# Nanobody swaps against a DUF2147 domain-containing protein

The target, a DUF2147 domain-containing protein from Roseibium aquae: MPARADPVEGDWLTPAGATVRIQNCGASPCGKLVDFPPLPGNTVETQRDERHRDASKRSRKLKDLTVVWNMRRDQTRWRARVYDPRRGFSANATMTPVGQNQMKVRGCVRVVFNVCEEETWRRKK

The starting nanobody, numbered sequentially rather than by an antibody scheme: EVQLVESGGGLVQTGDSLRLSCAASGSTGPFFLMAWFRQAPGKQRELVARVSIDGSKIYADFAKVRFTISRDTAKQTVYLQMSSLRPEDTAVYYCAVDLQYKWYWGQGTQVTVSS

This is the structural model for those sequences.
């Protein structure tokens, strides 16, 4: 029988209107940015990573960029790195399934002290 | 709260030039993106030009030759220099800014180009 896909795999809609496709990327799953609202004057295919805090990375395309990586199972949740193109930085995150069609994604960054945000991704049907 | 005030619109003749200005207030930080859009009667709102905080610019095809966008980050102001105006440029011109991943819009200024 073929191997069953992990429940974390699939197309996930973020509150910002992006679609993250979590799929098998070899040793572990990863998430690619496959759809999103582009800035005016761009399409999904032409939009570059203009807000990245590192200027040398701003010329890369956003379409199909890996935005979730280093995914590791941690009991009932996943730990990962997540890149947010709207803010231009990466954070350590936990991803916790809620039922079959939702996933809580909580990211924290350290400035002077930890600043954490949580959002819910919804499975696209 | 972000407030946008457009100015510089009016009635002009074909071939004239016009300079639109939009001053933004209500934010202590610079805007990542400032832009001009336009909407002619019965048409959808369309991008004219945008300028990022690093100075990079994108123009709609119809604007690439005849219009110039610029910004003054210290004054939080964006400009649209329009030249060689044509009757098809008649529209309400809207200023827009991107702050903290939200778009804010002005009330618009009318530009009317007569034959």
């Amino acid at each position: 029988m073929p191997a069953r896909a992990d429940p974390v795999e699939g197309d996930w809609l973020t509150p910002a209107g992006a679609t993250v496709r979590i799929q098998n990327c070899g040793a572990s799953p990863c998430g690619k940015l496959v759809d999103f609202p582009p800035l005016p004057g761009n399409t999904v295919e032409t939009q570059r990573d203009e807000r990245h805090r590192d200027a040398s990375k701003r010329s890369r395309k956003l379409k199909d960029l890996t935005v979730v990586w280093n995914m590791r199972r941690d009991q009932t949740r996943w730990r990962a790195r997540v890149y947010d193109p709207r803010r231009g930085f990466s954070a350590n995150a936990t991803m916790t399934p809620v039922g079959q069609n939702q996933m809580k994604v909580r990211g924290c960054v350290r400035v002077v002290f930890n600043v954490c945000e949580e959002e819910t991704w919804r499975r696209k049907k | 709260e972000v407030q946008l005030v457009e100015s510089g619109g009016g009635l002009v003749q074909t071939g004239d030039s016009l300079r639109l200005s939009c001053a933004a207030s209500g934010s202590t930080g610079p805007f990542f993106l400032m832009a001009w859009f336009r909407q002619a009667p019965g048409k959808q709102r369309e991008l004219v030009a945008r300028v990022s905080i690093d100075g990079s610019k994108i123009y709609a095809d119809f604007a690439k030759v005849r219009f110039t966008i610029s910004r003054d980050t210290a004054k939080q102001t964006v400009y649209l220099q329009m030249s060689s105006l044509r009757p098809e440029d008649t529209a309400v011109y809207y200023c827009a800014v991107d702050l903290q991943y939200k778009w804010y819009w002005g009330q618009g200024t009318q530009v009317t180009v007569s034959s």

Every structure and binding outcome here was computed, and none was measured.

## 1. S52N and W103V

The first variant paired S52N in the nanobody's CDR2 loop with W103V in CDR3. Neither old residue had a known partner, since the starting design could not be placed reliably on the target. Predicted affinity was lower, and the start remained the running best. The variant's placement was also uncertain, so contacts offered no explanation.

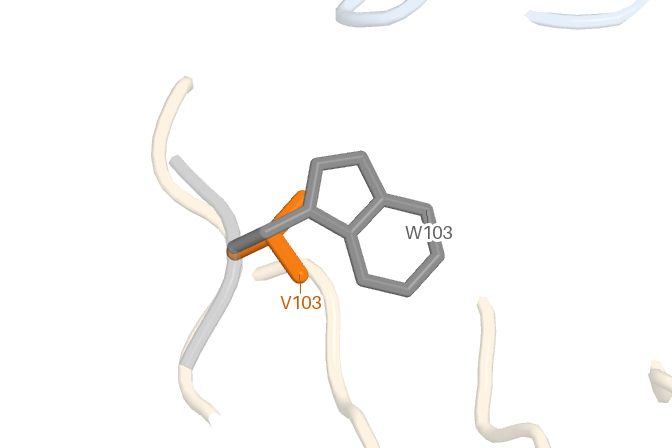
W103V with the old binder overlaid and no target residue close enough to draw; close-ups show old side chains in gray, new ones in orange and target residues in blue. Dashes in these pictures mark polar contacts in a single prediction; the text follows the consensus of the predictions, so the two can differ.

## 2. Y101W

Y101W enlarged an aromatic side chain in CDR3, where Tyr101 had no established contacts. The modelled interaction got weaker, and the swap was dropped. With neither design convincingly docked, the cause was unclear.

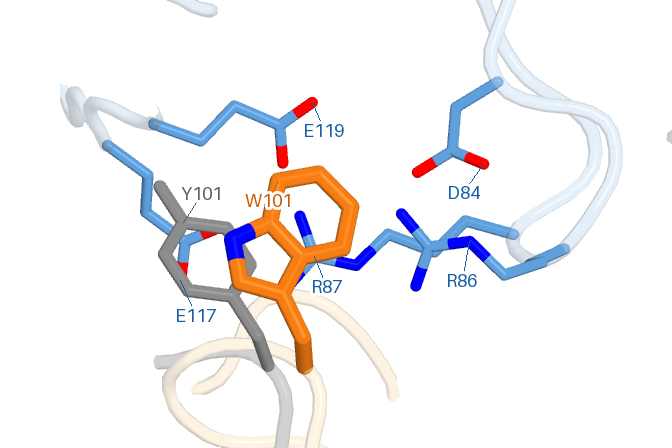
Y101W with the old binder overlaid, beside target Asp84, Arg86 and Arg87.

## 3. D98T

D98T exchanged a negative charge in CDR3 for a small, neutral hydroxyl side chain. Asp98 had no identifiable partner. The swap was predicted to diminish binding and was not kept. No dependable pose emerged to show what the charge had been doing.

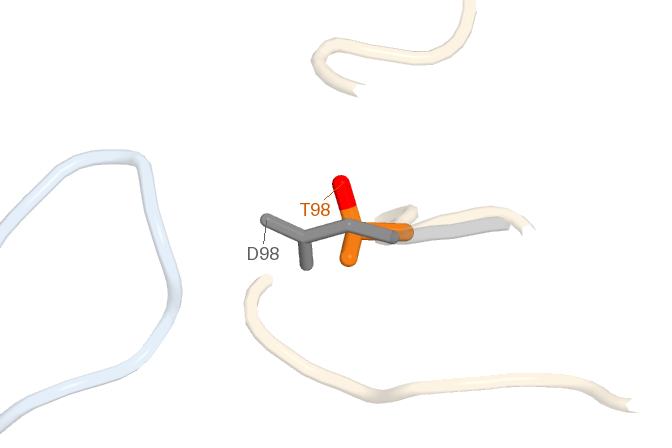
D98T with the old binder overlaid and no target residue near enough to draw.

## 4. R50K

In CDR2, R50K kept a positive charge but replaced the flat guanidinium group of Arg50, whose contacts were unknown, with an amine. This variant was inferior by the score, so the start stayed. Lysine offers fewer ways to hydrogen-bond, but the models were too uncertain to say whether that mattered.

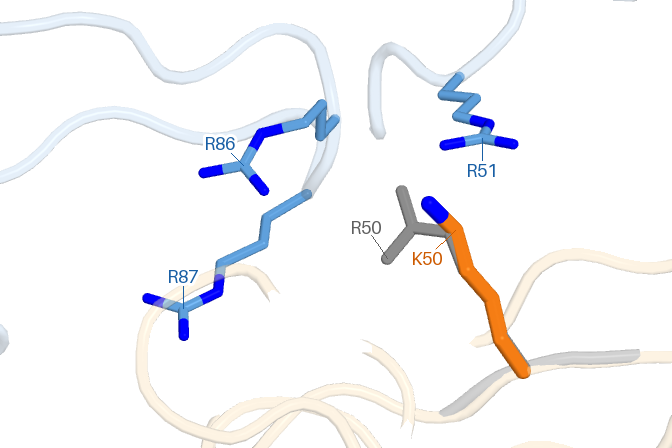
R50K with the old binder overlaid, near target Arg51, Arg86 and Arg87.

## 5. F32Y and I58W

F32Y added a hydroxyl to a CDR1 ring, while I58W put a bulky aromatic in CDR2. Neither original residue could yet be located against the target. Predicted binding was reduced, and both swaps were discarded. The complex remained unresolved, leaving no grounds to blame either one.

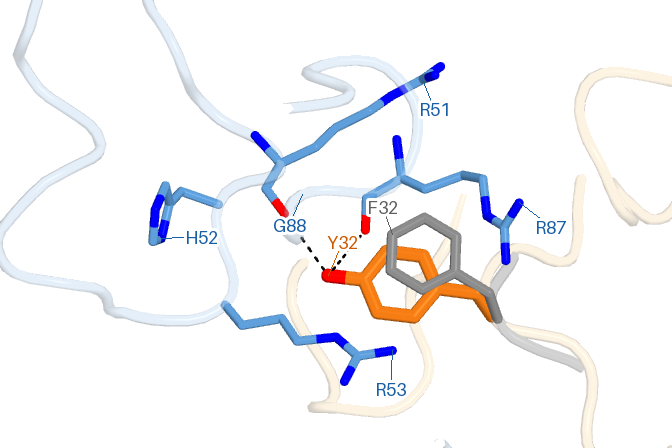
F32Y with the old binder overlaid, near target Arg51, His52 and Arg87.

## 6. L33I and I53D

L33I shifted the branch point of a hydrophobic CDR1 side chain, and I53D made a hydrophobic CDR2 position acidic. Leu33 and Ile53 had no assignable contacts. Predicted affinity was higher, and this variant became the running best.

The nanobody now had a credible pose. Its Ile33 rested against Leu39 in a target loop, a natural hydrophobic pairing, while Asp53 had no consistent partner. An added negative charge might suit this arginine-rich site, but the two swaps could not be credited separately.

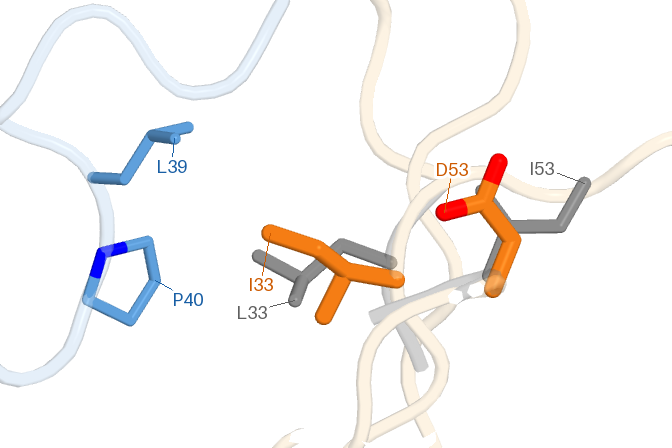
L33I and I53D, with target Leu39 and Pro40.

## 7. F32W and S52H

F32W enlarged Phe32 in CDR1, which lay against target Glu50 and Arg51. S52H enlarged Ser52 in CDR2, which only grazed that glutamate. The modelled interaction got much weaker, and neither swap was kept. The nanobody lost its defined placement, perhaps because two larger side chains crowded the same stretch of target loop.

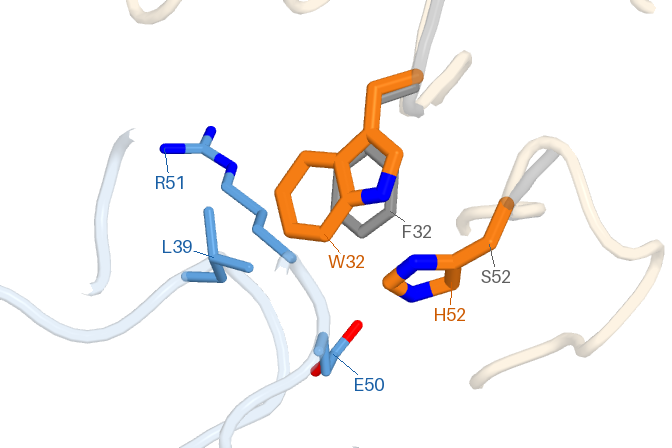
F32W and S52H overlaid on the earlier pose, with target Leu39, Glu50 and Arg51.

## 8. I58S and Y101W

I58S shrank the nanobody's Ile58, which brushed target Gly41 and Asn42. Y101W replaced a tyrosine that leaned on target Arg86 and Arg87 and hydrogen-bonded to the latter. Predicted binding was sharply reduced, leaving variant 6 as the running best. No reliable pose survived. Losing the tyrosine hydroxyl or the isoleucine's nonpolar surface could each have contributed.

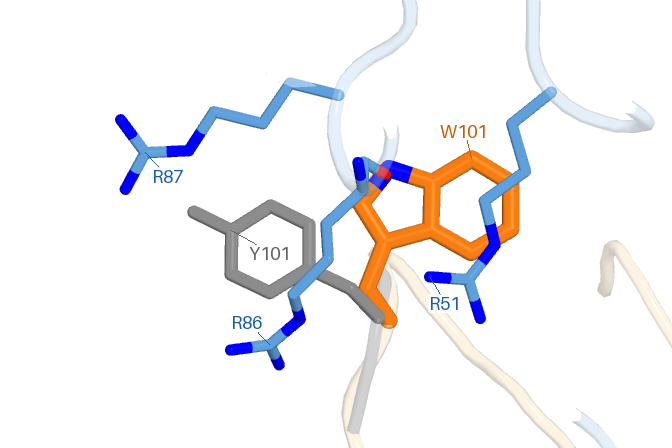
Y101W overlaid on the earlier pose, with target Arg51, Arg86 and Arg87.

## 9. I33Y and Y101W

Here Y101W, at the contact with target Arg86 and Arg87, came with I33Y, at the contact with target Leu39. The pair was far inferior by the score and was set aside. The model no longer settled on an arrangement. Tyrosine may be too large for position 33, though the accompanying tryptophan clouded that reading.

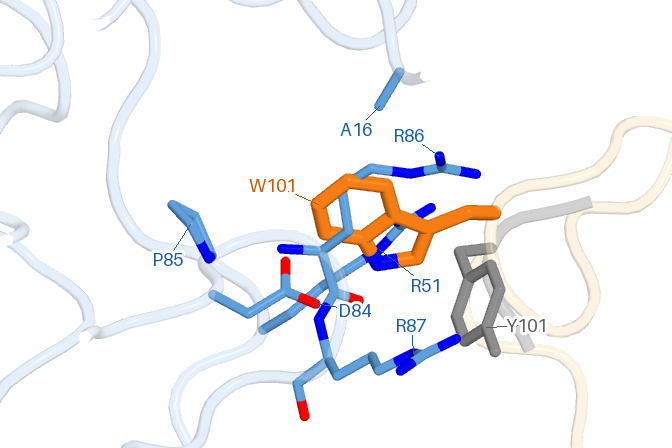
Y101W overlaid on the earlier pose, with target residues including Arg51, Asp84, Arg86 and Arg87.

## 10. I33L and D98E

I33L restored the original leucine opposite target Leu39. D98E lengthened Asp98, which formed a salt bridge with target Arg51, by one methylene. Together they were predicted to boost binding, and both entered the running best.

Leu33 and Glu98 kept the same partners, but contacts shifted elsewhere. The nanobody's Arg50 now lay against target Leu39 and hydrogen-bonded to Asn42, and its Asp54 formed a salt bridge with Arg58 in a target helix. Tyr101 stopped resting on target Arg87. The longer acid, the reshaped hydrophobic side chain or both may have let CDR2 seat more closely.

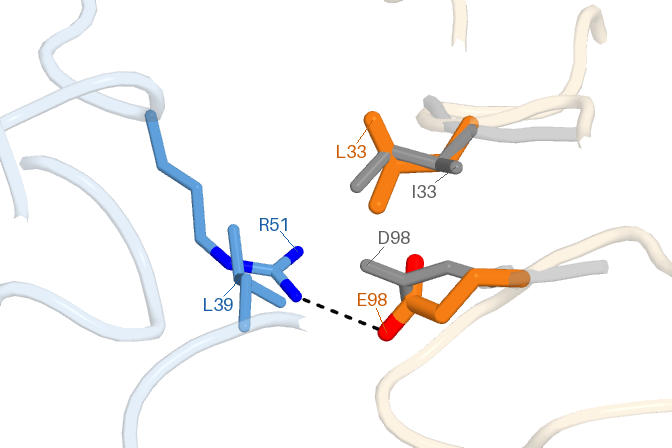
D98E and I33L, with target Leu39 and Arg51.

## 11. Y101W

Y101W was tried alone in this new background, where Tyr101 sat against target Arg51 and Arg86 and hydrogen-bonded to the Arg86 backbone. Predicted affinity was much lower, so variant 10 stood. The pose became unreliable. Tryptophan generally stacks well on arginine, but its different shape and hydrogen-bond geometry apparently did not suit this particular background.

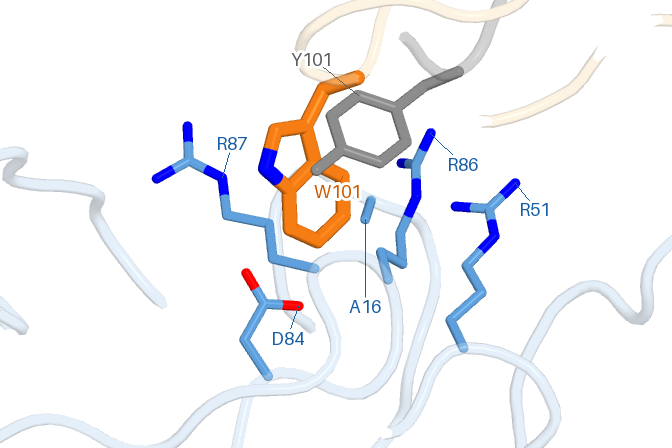
Y101W, with target residues including Arg51, Arg86 and Arg87.

## 12. S52N and Y101W

S52N put an amide where Ser52 skimmed target Glu50, and Y101W again replaced the tyrosine beside target Arg51 and Arg86. The combination was predicted to diminish binding greatly and was dropped. It had no trustworthy placement. Since the tryptophan alone had done similar damage, this said little about asparagine.

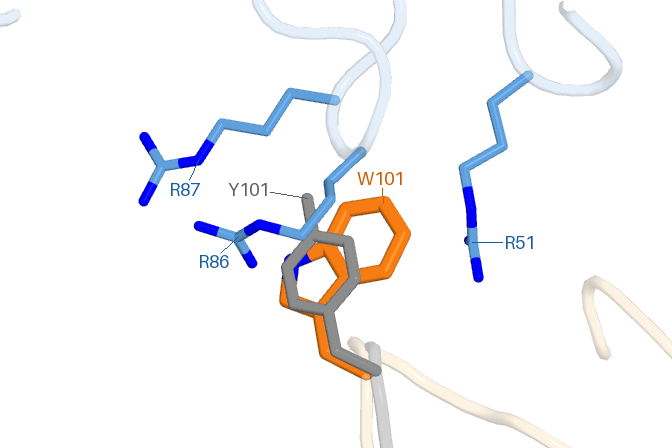
Y101W overlaid on the earlier pose, with target Arg51, Arg86 and Arg87.

## 13. F32W and W103F

F32W enlarged the CDR1 ring now nestled among target Leu39, Glu50 and Arg51. W103F shrank the CDR3 ring lying against target Pro40. Predicted binding was heavily reduced, and the running best held. The docking became uncertain, as in the earlier variant with Trp32. That hinted at limited room there, although reduced coverage of the proline could also have hurt.

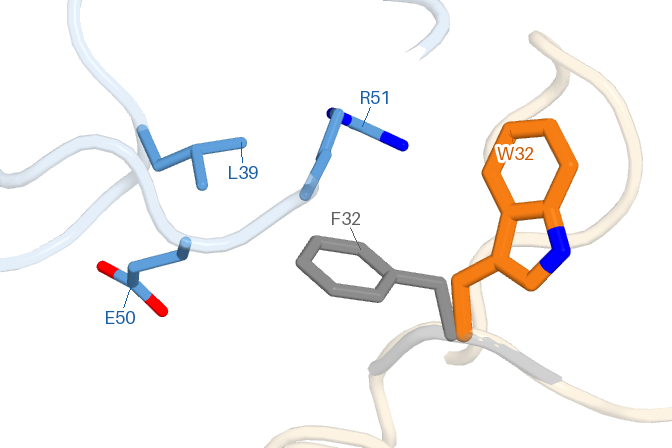
F32W overlaid on the earlier pose, with target Leu39, Glu50 and Arg51.

## 14. D54I and Y101W

D54I removed the CDR2 acid that formed a salt bridge with target Arg58. Alongside it, Y101W replaced the tyrosine touching target Arg51 and Arg86. The modelled interaction got stronger, and both swaps were carried forward.

Ile54 lay against target Arg58, whose side chain offers a nonpolar stem as well as a charged tip. Trp101 kept a hydrogen bond to the Arg86 backbone and rested on Arg86 and Arg87. This design differed from variant 11 only by D54I, so that swap made the difference when tryptophan was present. It may have adjusted the seating enough to accommodate the larger ring, but the contacts did not show how, and D54I was never tested with Tyr101.

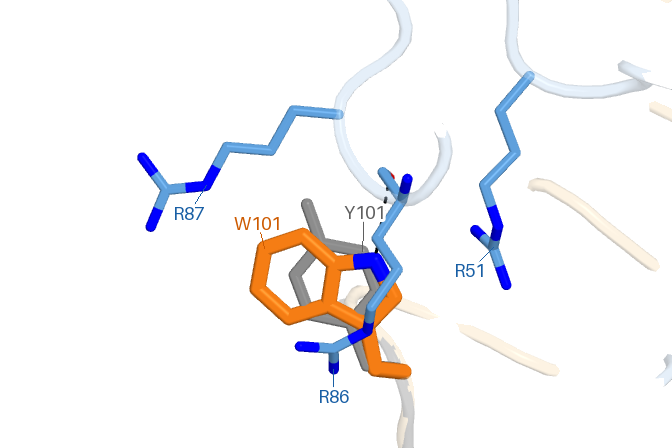
Y101W, with target Arg51, Arg86 and Arg87.

## 15. E98R

E98R reversed the charge of the CDR3 glutamate paired with target Arg51. Predicted affinity was far lower, and Glu98 stayed. The variant could not be placed with confidence. The likely reason was that a salt bridge had given way to repulsion between two arginines.

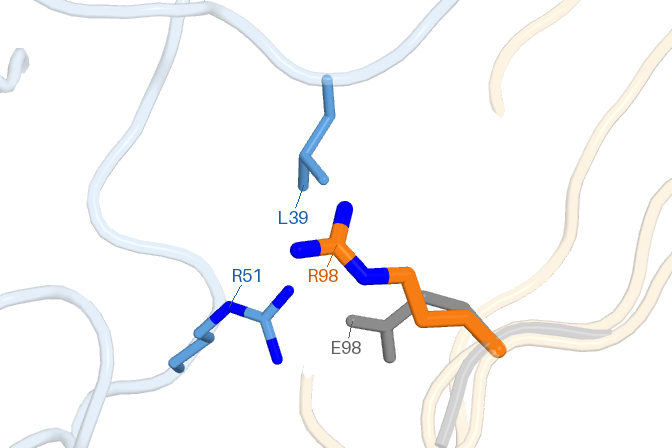
E98R overlaid on the earlier pose, with target Leu39 and Arg51.

## 16. S52N

S52N was next made on its own, at a CDR2 serine that by now had no persistent target contact. Predicted binding was improved, making this the running best.

Asn52 hydrogen-bonded to target Glu50. Its amide reaches farther than a serine hydroxyl, which probably closed the gap. Both earlier variants with this swap had carried a second change in a different background, which may have hidden its value.

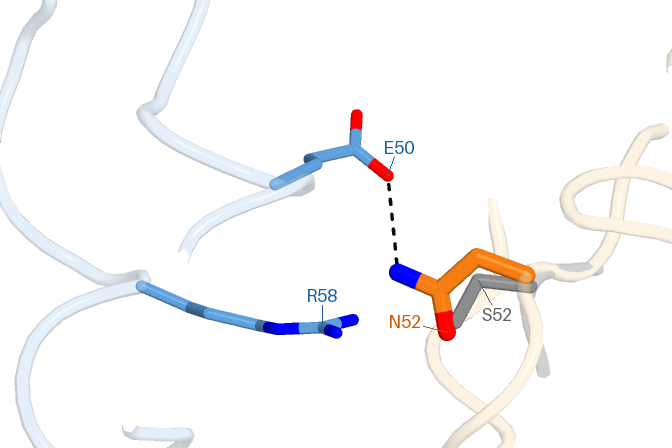
S52N, with target Glu50 and Arg58.

## 17. N52H and D53Y

N52H replaced the amide bonded to target Glu50. D53Y replaced the neighbouring aspartate, which in the running best formed a salt bridge with target Arg58. By the score this variant was greatly inferior, and it was discarded. No clear pose remained. Two rings had displaced two compact polar side chains, so crowding and lost polar contacts were both plausible causes.

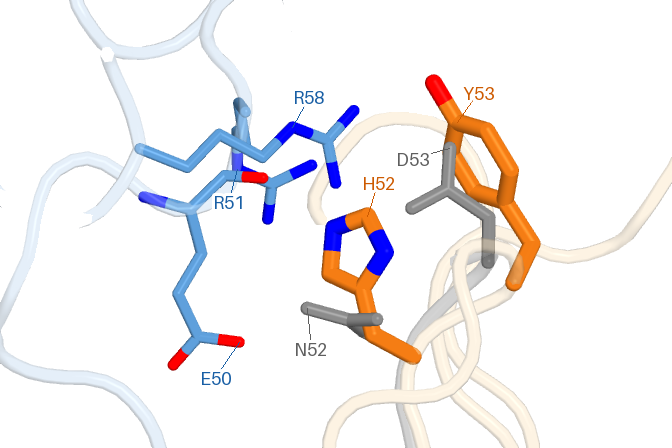
N52H and D53Y overlaid on the earlier pose, with target Glu50, Arg51 and Arg58.

## 18. D53A and I54M

Both CDR2 residues touching target Arg58 were changed: D53A removed the salt-bridging acid, and I54M made the hydrophobic contact more flexible. The modelled interaction got weaker, so variant 16 was retained.

Met54 still lay on the arginine, but Ala53 had no lasting contact, and the nanobody's Phe32 lost touch with target Leu39. The missing salt bridge was a likely cost, although methionine may have shared responsibility.

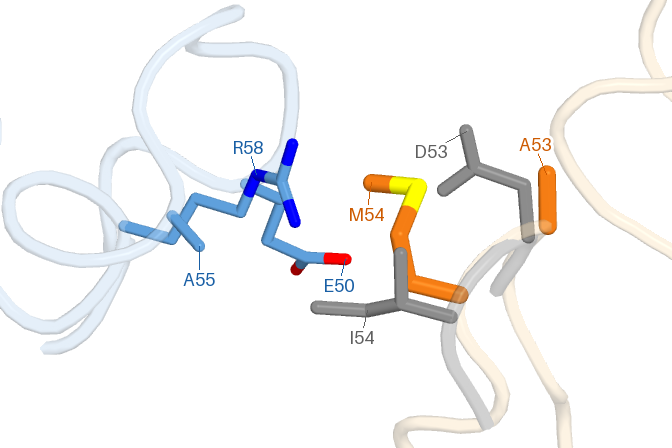
I54M and D53A, with target Glu50, Ala55 and Arg58.

## 19. L33Y and W101E

L33Y put an aromatic ring in place of the leucine touching target Leu39. W101E put an acid in place of the tryptophan that rested on target Arg86 and Arg87 and bonded to the Arg86 backbone. Predicted binding was severely reduced, and neither swap was adopted.

The pose was no longer dependable. Glutamate complements arginine in charge but cannot supply a ring's broad surface. Tyr33 had also appeared in an earlier large loss, so either swap could have been responsible.

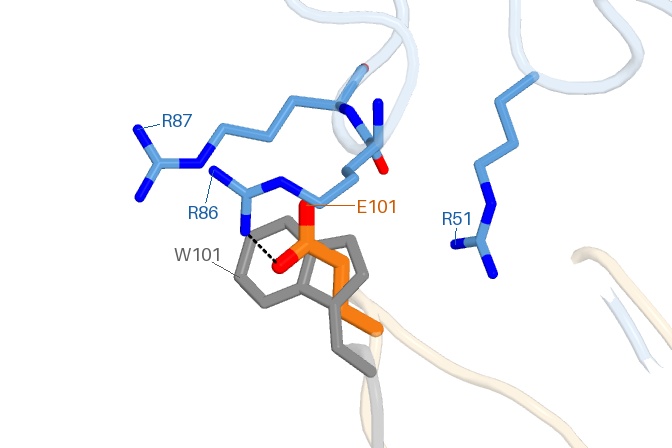
W101E, with target Arg51, Arg86 and Arg87.

## What the predictions favor

The best design overall was variant 16: EVQLVESGGGLVQTGDSLRLSCAASGSTGPFFLMAWFRQAPGKQRELVARVNDIGSKIYADFAKVRFTISRDTAKQTVYLQMSSLRPEDTAVYYCAVELQWKWYWGQGTQVTVSS

It carried S52N, I53D, D54I, D98E and Y101W. Its predicted binding was far better than the start's, and its interface was modelled with confidence.

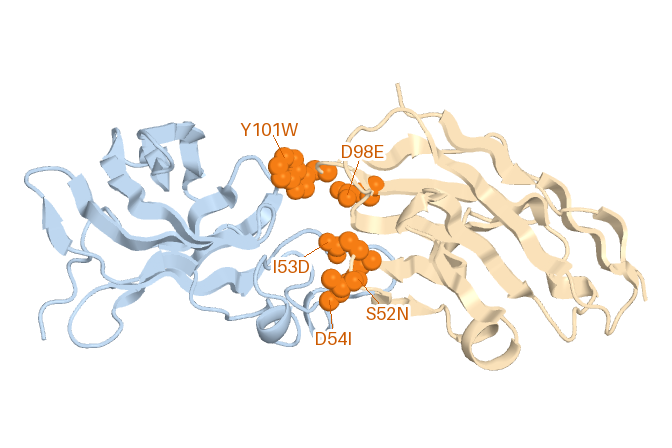
The final complex, with the target in pale blue, the binder in pale orange and side chains that differ from the start as orange spheres.

The predictions favor a hydrophobic surface over the target loop around Leu39 and Pro40. The nanobody's Phe32 and Leu33 covered the leucine, with Phe32 also reaching target Glu50 and Arg51. Trp103 and the framework residues Phe37 and Leu47, the last two never varied, met the proline, while binder Ile58 touched target Gly41.

Beside that surface, they favor matched polar groups. Binder Arg50 lay on target Leu39, hydrogen-bonded to the Pro40 backbone and Asn42, and formed a salt bridge with Glu50, which also suited an amide at binder position 52. Target Arg51 called for an acid at position 98, glutamate in the best design. Target Arg58 took an acid at 53 and a hydrophobic side chain at 54. Target Arg86 and Arg87 suited an aromatic hydrogen-bond donor at 101, with tryptophan favored only in the company of Ile54.

The clearest thing to avoid is a positive charge at binder position 98. Tryptophan at 32, tyrosine at 33, histidine at 52, and loss of the acid at 53 or of the rings at 101 and 103 also look unfavorable in the predictions, though each was tested only alongside another swap.